A tyrosine lies at the heart of this site, on a target helix that also presents two arginines. Nearby, a loop and the start of another helix offer exposed backbone for hydrogen bonding. The target is an HTH merR-type domain-containing protein from Pseudonocardiaceae, and the design is an 84-residue minibinder. Every structure and every change in binding described here is computed, not measured.

Target sequence: MLPIDQVAKLSGVASSALRYYERVGLIEEGPKIRGKRHYPRDVLDRLSMIRTCQNIGFSLTEISSLLDEAEESGGSWQEIAARRRACIQREIEERQAWLDTLNSTLACGCPQLVKCPQVEGCPLMTIAPNT

Starting binder: PRVSEADLARAERLADEIYEVVKDLPSNSPPGQKFFDFESRLMIIIDPEDEEAYQAYANDPALLQRLLDESEQELEELRRAAAQ

Here is the predicted structure of the unmutated complex.
Amino acid sequence: MLPIDQVAKLSGVASSALRYYERVGLIEEGPKIRGKRHYPRDVLDRLSMIRTCQNIGFSLTEISSLLDEAEESGGSWQEIAARRRACIQREIEERQAWLDTLNSTLACGCPQLVKCPQVEGCPLMTIAPNT
Amino acid sequence: PRVSEADLARAERLADEIYEVVKDLPSNSPPGQKFFDFESRLMIIIDPEDEEAYQAYANDPALLQRLLDESEQELEELRRAAAQ
């Protein structure tokens, strides 16, 4: 059992944020020992997983589902992860297309962007957003 | 000094309402990050573990009201944006 101050120091998560995670059920309630809240040492691994999932872009609800289904497979955590993977892959593909467009535009040699796109097939003329 | 019962109840309500709005938002988005900061600061008074931080709010009513007012204002703006 580690006191909340030490968990905060080791994890880089503020004590108030640890209490928030506990309030919303992302970590288990920590008992008070001599008036100070304590958590099992494995809370550090759980906090690391929570932060990684947040960085990846999962919602708090999705993080709860991913972490609480680690052993049993209803397919639920796999579906959540696969959906986010697909979103990230599509975002990469979109960014790559934007990069390819800029590379082609820069290779065009036009003296001014707005006055002389190569008429037919200018890369900037093909990325209009869907309306 | 201690935070009034009314301000504590307001903080608890705000923390719960903010969670209900943001729990399904991407955690790495600007709204998710902003409201995590508000939730964390509200917990300083809701369930204090740092007496010095708690007393900073309890001894400064203007600072406490600013936290509560800003939290509520941002929540209302988020709700309005989500509803359209």
């Amino acid at each position: 059992m580690l006191p909340i101050d030490q968990v905060a120091k080791l994890s880089g998560v503020a004590s108030s944020a640890l209490r928030y995670y506990e309030r919303v059920g992302l970590i288990e309630e920590g008992p008070k020992i001599r008036g100070k809240r304590h958590y099992p040492r494995d809370v550090l691994d759980r906090l690391s997983m929570i932060r990684t999932c947040q960085n990846i872009g999962f919602s708090l609800t999705e993080i709860s589902s991913l972490l609480d289904e680690a052993e049993e497979s209803g397919g639920s955590w796999q579906e959540i992860a696969a959906r986010r993977r697909a979103c990230i892959q599509r975002e990469i593909e979109e960014r790559q297309a934007w990069l390819d467009t800029l590379n082609s535009t820069l290779a065009c040699g036009c003296p001014q962007l707005v006055k002389c796109p190569q008429v037919e097939g200018c890369p900037l003329m093909t990325i209009a957003p869907n309306t | 000094p201690r935070v009034s019962e009314a301000d504590l109840a307001r903080a608890e309500r705000l923390a719960d309402e903010i969670y209900e709005v943001v729990k399904d938002l991407p955690s790495n988005s600007p709204p998710g990050q902003k409201f995590f900061d508000f939730e964390s600061r509200l917990m300083i008074i809701i369930d204090p573990e740092d007496e010095e931080a708690y007393q900073a709010y309890a001894n400064d009513p203007a600072l406490l009201q600013r936290l509560l007012d800003e939290s509520e204002q941002e929540l209302e703006e988020l709700r309005r944006a989500a509803a359209q």

In the starting complex, binder Phe36, Glu39 and Met43 lie against that tyrosine, target Tyr20, while binder Tyr19 rests on target Val24 and Leu60. Binder Asp16, Asp47 and Glu49 form salt bridges among target Arg19, Arg23 and Arg37. Binder Lys23, Asp24, Ser27 and Asn28 hydrogen-bond along the target stretch from Asn55 to Thr61. All mutations are in the binder, and each variant is built on and compared with the incumbent, the best design so far.

## Variant 1: Leu25, Ile44 and Glu49

Per the model, putting asparagine in place of Leu25, lysine in place of Ile44 and valine in place of Glu49 probably impairs recognition of the target. Val49 still lies against target Ile4 and Arg19, but cannot make the salt bridge to Arg37. That lost charge pair is a plausible cause, although the other mutations alter marginal contacts and binder Ser40 also leaves target Ala17.

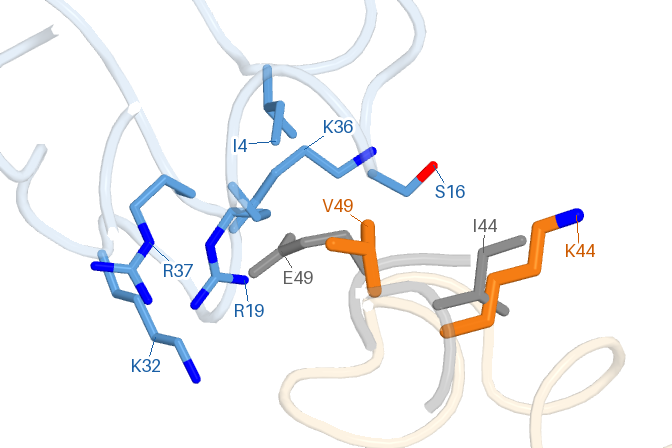
Valine in place of Glu49 and lysine in place of Ile44, with old side chains gray, new ones orange, and target residues including Ile4, Ser16, Arg19 and Arg37 blue. The close-ups each come from a single predicted structure, whose polar contacts are dashed; the text goes by what most predictions agree on, which may be fewer bonds.

## Variant 2: Asp16, Lys23 and Ile46

Here's what serine in place of Asp16, isoleucine in place of Lys23 and leucine in place of Ile46 do to this binder: they lower predicted affinity. In helix 1, Ser16 gives up the salt bridge to target Arg23, which binder Glu12 takes over. Ile23 keeps the backbone bonds to target Leu60 and Thr61 but loses the one to Ser59, and position 46 no longer grazes target Arg23. No single change stands out as the cause.

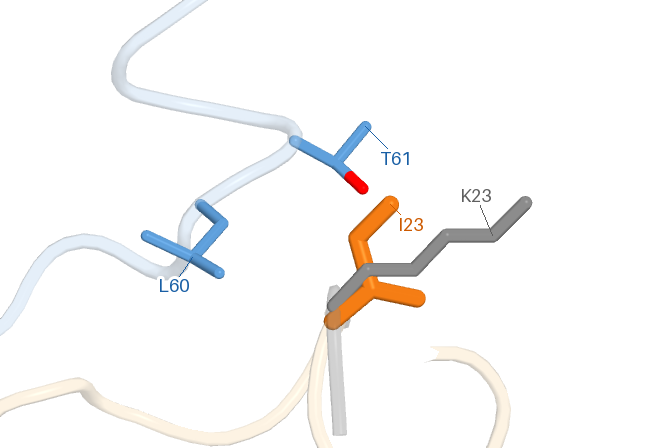
Isoleucine in place of Lys23, beside target Leu60 and Thr61.

## Variant 3: Ala15, Leu25 and Glu49

The computed binding call for leucine in place of Ala15, valine in place of Leu25 and glutamine in place of Glu49 is a loss. Leu15 reaches target Tyr20, but neutral Gln49 forfeits the bridge to target Arg37. Binder helix 2 also loses contacts with target Ser16, Ala17 and Tyr21. The added packing apparently does not cover these costs.

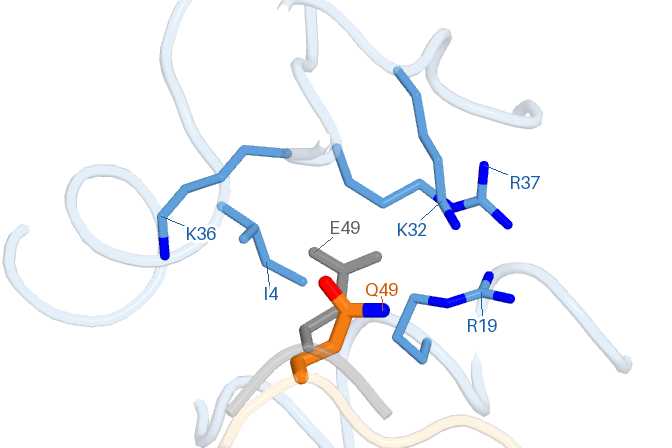
Glutamine in place of Glu49, near target Ile4, Arg19 and Arg37.

## Variant 4: Leu25, Asn28 and Asp47

Substituting glutamine in place of Leu25, phenylalanine in place of Asn28 and glutamate in place of Asp47 sharply reduces predicted affinity. The complex cannot be modelled reliably, so only the old contacts offer clues. Phenylalanine lacks the amide with which Asn28 bonds to the backbone of target Asn55, and a longer acid at position 47 may fit target Arg19 and Arg37 less well.

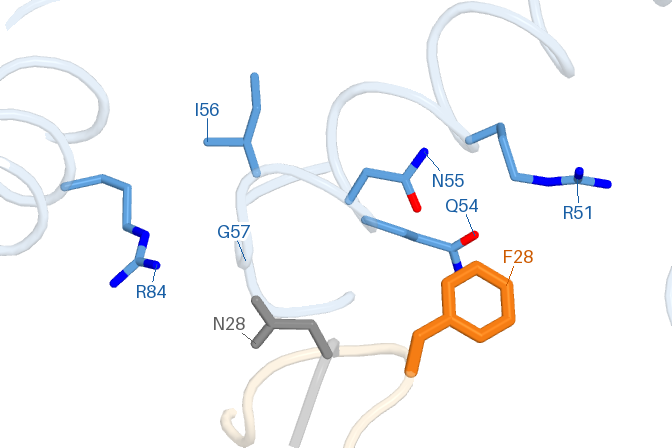
Phenylalanine in place of Asn28, with target Gln54, Asn55 and Gly57 among the residues shown.

## Variant 5: Pro26 and Phe36

Relative to the incumbent, valine in place of Pro26 and leucine in place of Phe36 make a poorer predicted binder. Val26 settles against target Gly57, while the smaller Leu36 keeps target Tyr20 but no longer reaches Ala17 or Tyr21. Binder Asp47 trades its salt bridge to target Arg19 for a backbone hydrogen bond. Thinner packing could be responsible, as could a loop loosened by the removal of proline.

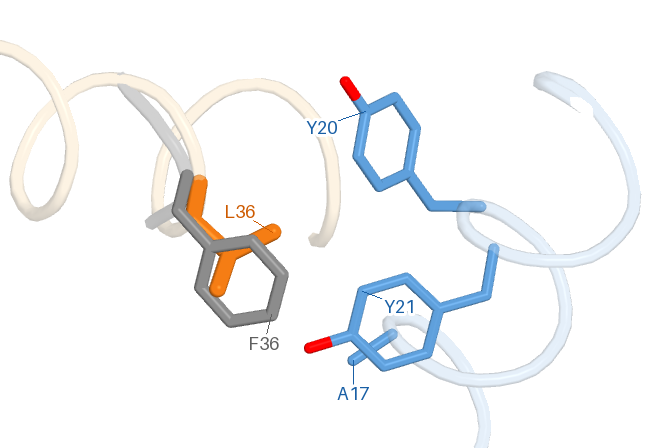
Leucine in place of Phe36, with target Ala17, Tyr20 and Tyr21.

## Variant 6: Leu25 and Met43

Per the model, phenylalanine in place of Leu25 with glycine in place of Met43 probably impairs recognition. Position 25 stays peripheral. Met43 reaches from helix 2 across target Ser16, Arg19, Tyr20 and Arg23, and glycine holds none of them. Emptying that space probably matters most, and glycine also tends to destabilize helices. Binder Glu49 loses its bridge to target Arg37 as well.

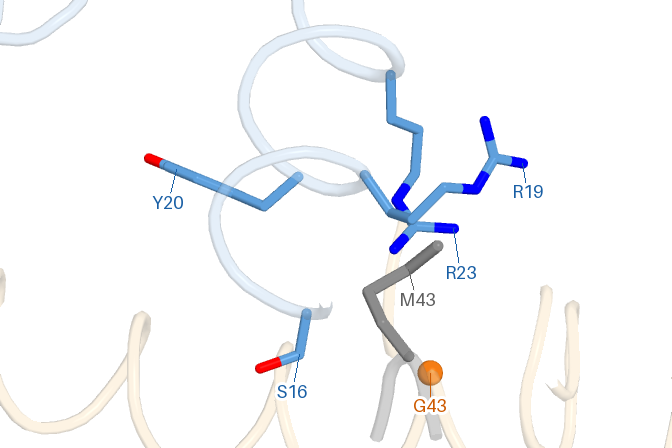
Glycine in place of Met43, opposite target Ser16, Arg19, Tyr20 and Arg23.

## Variant 7: Tyr19 and Met43

Here's what the model expects from leucine in place of Tyr19 and glycine in place of Met43: lower affinity. Leu19 retains target Val24 but falls short of Leu60, and the methionine's contacts vanish again. Because Gly43 could explain the result alone, this says little about leucine at position 19.

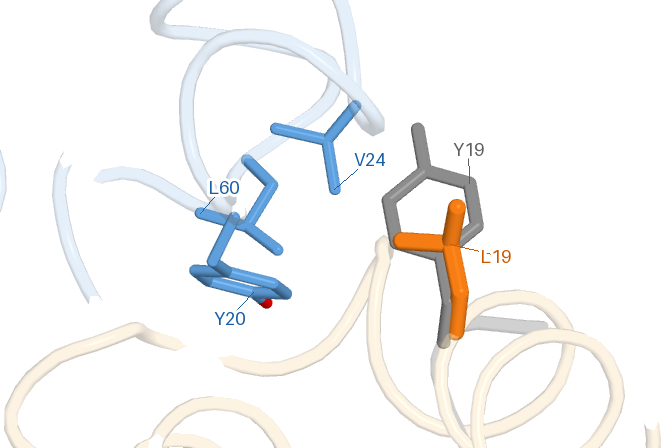
Leucine in place of Tyr19, with target Tyr20, Val24 and Leu60.

## Variant 8: Tyr19 and Phe36

The binding call for asparagine in place of Tyr19 and aspartate in place of Phe36 is a predicted loss. Asn19 gains a hydrogen bond to target Tyr20 but leaves Val24 and Leu60, and Asp36 only brushes target Gln54. Removing both rings likely leaves this largely nonpolar patch poorly covered. Binder Asp47 also loses its hold on target Arg19.

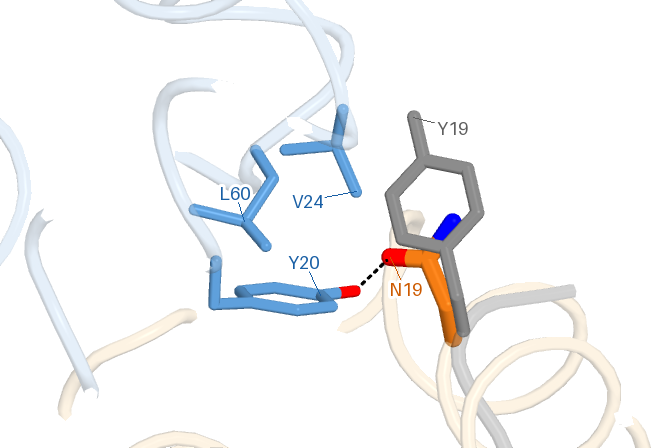
Asparagine in place of Tyr19, with target Tyr20, Val24 and Leu60.

## Variant 9: Asp16, Glu39 and Asp47

Substituting valine in place of Asp16, lysine in place of Glu39 and alanine in place of Asp47 greatly reduces modelled affinity. No dependable binding arrangement emerges. The two aspartates pair with target Arg23, Arg19 and Arg37 in the incumbent, so stripping acids while adding a positive charge probably suits this arginine-rich face badly.

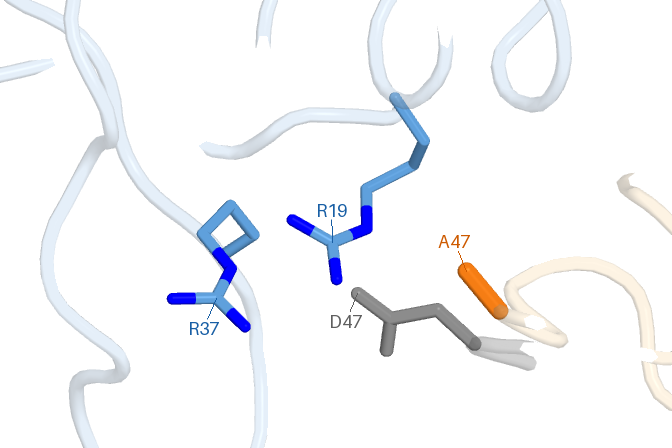
Alanine in place of Asp47, with target Arg19 and Arg37.

## Variant 10: Glu39 and Glu74

Relative to the incumbent, methionine in place of Glu39 and aspartate in place of Glu74 make a better predicted binder. Met39 lies against target Tyr20 as the glutamate does, but a nonpolar chain can cover the ring without the cost of pulling a charge from water. Position 74, in helix 4, has no lasting target contact either way, so Met39 is the likelier cause, though it is not tested alone. Binder Glu49 loses some packing, against target Arg37. Both mutations carry forward into the new incumbent.

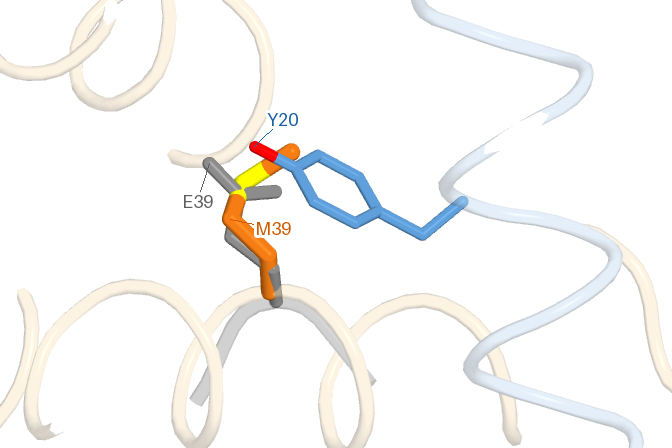
Methionine in place of Glu39, beside target Tyr20.

## Variant 11: Ala15, Lys23 and Asn28

Per the model, leucine in place of Ala15, tyrosine in place of Lys23 and glycine in place of Asn28 severely impair recognition. The binder cannot be placed with confidence, leaving its new contacts unknown. Glycine removes the side chain that meets target Asn55 and Gly57. A similar collapse in variant 4 casts suspicion on replacing Asn28, but neither variant isolates it.

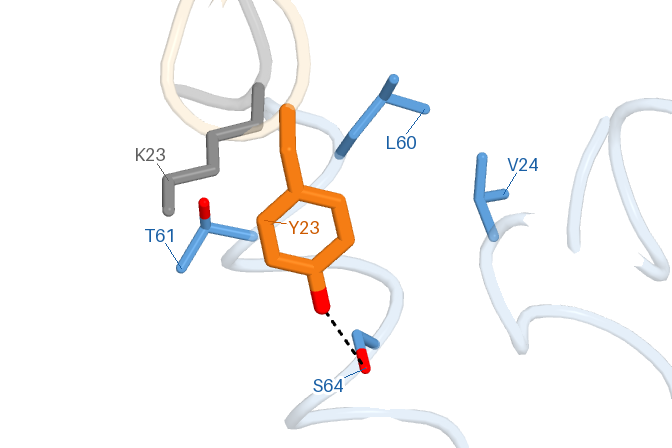
Tyrosine in place of Lys23, with target Val24, Leu60, Thr61 and Ser64.

## Variant 12: Asp16, Leu25 and Met43

Here's what glycine in place of Asp16, lysine in place of Leu25 and glutamate in place of Met43 do: they lower predicted affinity steeply. The bridge to target Arg23 passes from position 16 to Glu43, which still touches target Ser16 and Arg19 but not Tyr20. Lys25 remains at the margin. A charge pair seems a poor substitute for methionine's nonpolar cover, and Gly16 may also weaken helix 1.

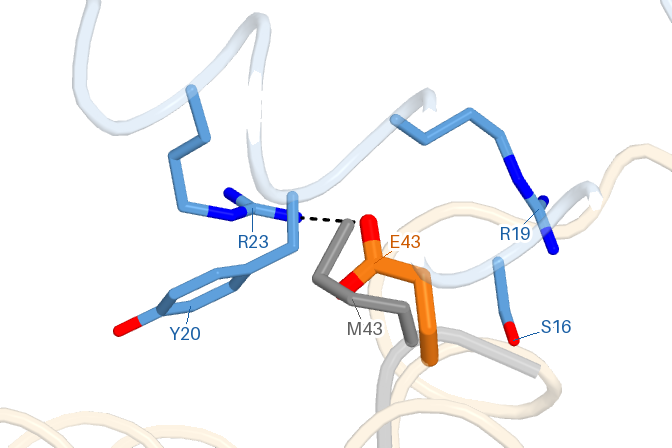
Glutamate in place of Met43, among target Ser16, Arg19, Tyr20 and Arg23.

## Variant 13: Asp16, Tyr19 and Phe36

The computed binding call for threonine in place of Asp16, histidine in place of Tyr19 and leucine in place of Phe36 is a gain. His19 both hydrogen-bonds to target Tyr20 and rests against it, while keeping Val24. Leu36 leaves the phenylalanine's partners for target Leu60, which position 19 has vacated. Binder Ser40 adds a hydrogen bond to target Ser16, while the bridges from position 16 to target Arg23 and from binder Asp47 to target Arg37 disappear.

Leu36 also appears in the losing variant 5, so its value may depend on its neighbours: with His19 and Met39 covering target Tyr20, it can perhaps afford to turn away. All three mutations join the incumbent.

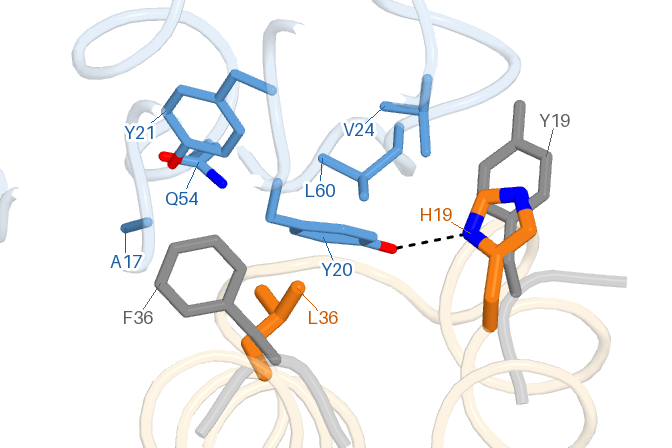
Leucine in place of Phe36 and histidine in place of Tyr19, with target residues including Tyr20, Val24 and Leu60.

## Variant 14: Met39 and Asp47

Substituting histidine in place of Met39 and asparagine in place of Asp47 strongly reduces predicted affinity. His39 does not stay on target Tyr20. Asp47, which bridges target Arg19 and Arg23 in this incumbent, becomes a neutral residue that hydrogen-bonds to Arg19. Binder Glu12 and Thr16 pick up target Arg23, and binder Leu36 picks up Tyr20, apparently without making up the difference.

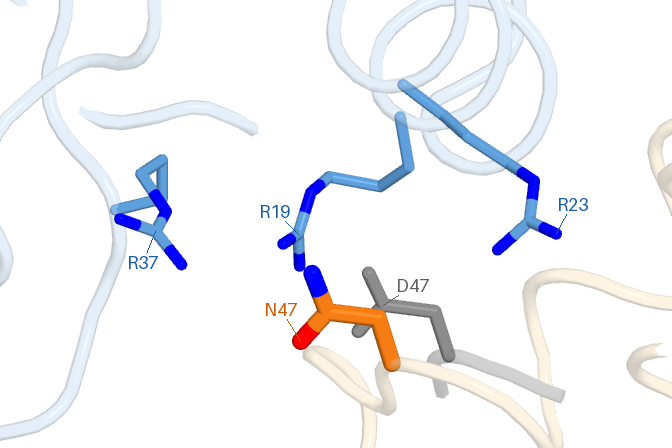
Asparagine in place of Asp47, with target Arg19, Arg23 and Arg37.

## Variant 15: Leu25 and Ser27

Relative to the incumbent, methionine in place of Leu25 and aspartate in place of Ser27 make a far poorer predicted binder. Ser27 bonds to the backbone of target Phe58 through both its hydroxyl and its own backbone, whereas Asp27 keeps only the contact with target Gln54. Binder His19, Asn28 and Leu36 also lose packing. The larger, charged side chain probably unseats the loop and disturbs the interface beyond it.

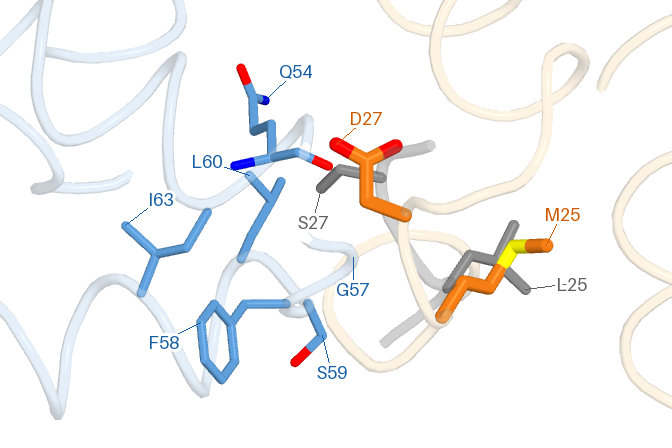
Aspartate in place of Ser27 and methionine in place of Leu25, near target Gln54, Gly57, Phe58 and Ser59.

## Variant 16: Val22, Lys23 and Asp24

Per the model, glutamine in place of Val22, arginine in place of Lys23 and leucine in place of Asp24 greatly impair recognition. The new arginine preserves the backbone bonds at the end of helix 1 and adds a hydrogen bond to target Thr61, just as Leu24 loses its own. Gln22 drops a faint contact with target Tyr20, and binder Leu36 leaves target Leu60. These modest shifts do not explain so large a loss.

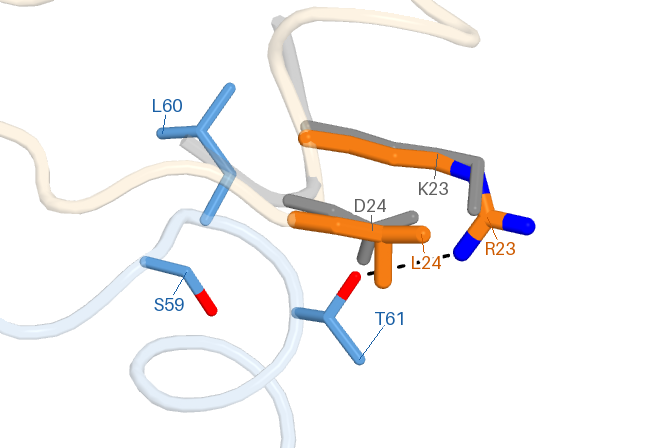
Arginine in place of Lys23 and leucine in place of Asp24, beside target Ser59, Leu60 and Thr61.

## Variant 17: Glu12, Ser40 and Ala82

Here's what aspartate in place of Glu12, valine in place of Ser40 and glutamine in place of Ala82 do: they keep predicted affinity about the same. Asp12 gains a bridge to target Arg23, and Val40 exchanges a side-chain hydrogen bond to target Ser16 for contact with Ala17. Binder Leu36 shifts from target Leu60 to Tyr20, and Gln82 stays off the interface. The trades may simply cancel, and the incumbent stands.

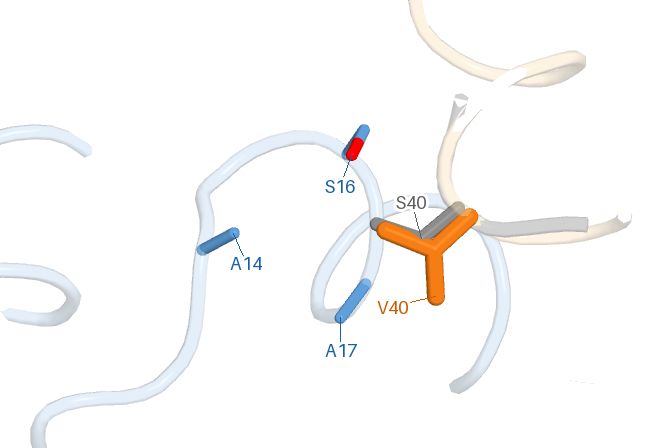
Valine in place of Ser40, with target Ala14, Ser16 and Ala17.

## The resulting design and what the target favors

The best design overall is variant 13: PRVSEADLARAERLATEIHEVVKDLPSNSPPGQKFLDFMSRLMIIIDPEDEEAYQAYANDPALLQRLLDESEQDLEELRRAAAQ

It carries Thr16, His19, Leu36, Met39 and Asp74. It is predicted to bind far better than the starting design, with a confidently modelled interface.

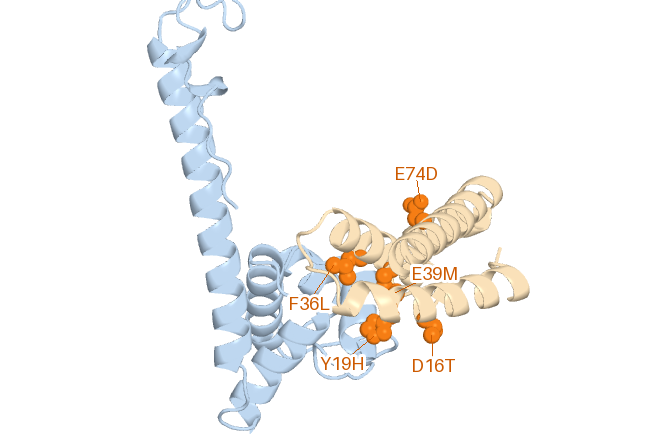
The whole final complex, with the target pale blue, the binder pale orange and the side chains that differ from the start as orange spheres.

Every variant combines mutations, so preferences at single positions are inferences. Around target Tyr20, Val24 and Leu60, the predictions favor uncharged cover: methionines at binder positions 39 and 43, and a hydrogen-bonding ring, histidine, at 19 together with leucine at 36. They disfavor glycine or glutamate at 43, and small polar residues at 19 and 36 together.

Facing target Arg19, Arg23 and Arg37, they favor the binder's loop acids, Asp47 and Glu49. Every variant that neutralizes either fares worse, whereas the acid at position 16 can be spared. Binder Ser40 bonds to target Ser16, though valine appears tolerable there.

Along target Gln54 to Thr61, the predictions favor keeping the backbone bonds of binder Lys23 and the short polar side chains of Asp24, Ser27 and Asn28. Avoid replacing those three, since each attempt accompanies a large predicted loss. Binder Leu25 makes only glancing contact, yet no variant that changes it improves, so the predictions support leaving this loop as it is.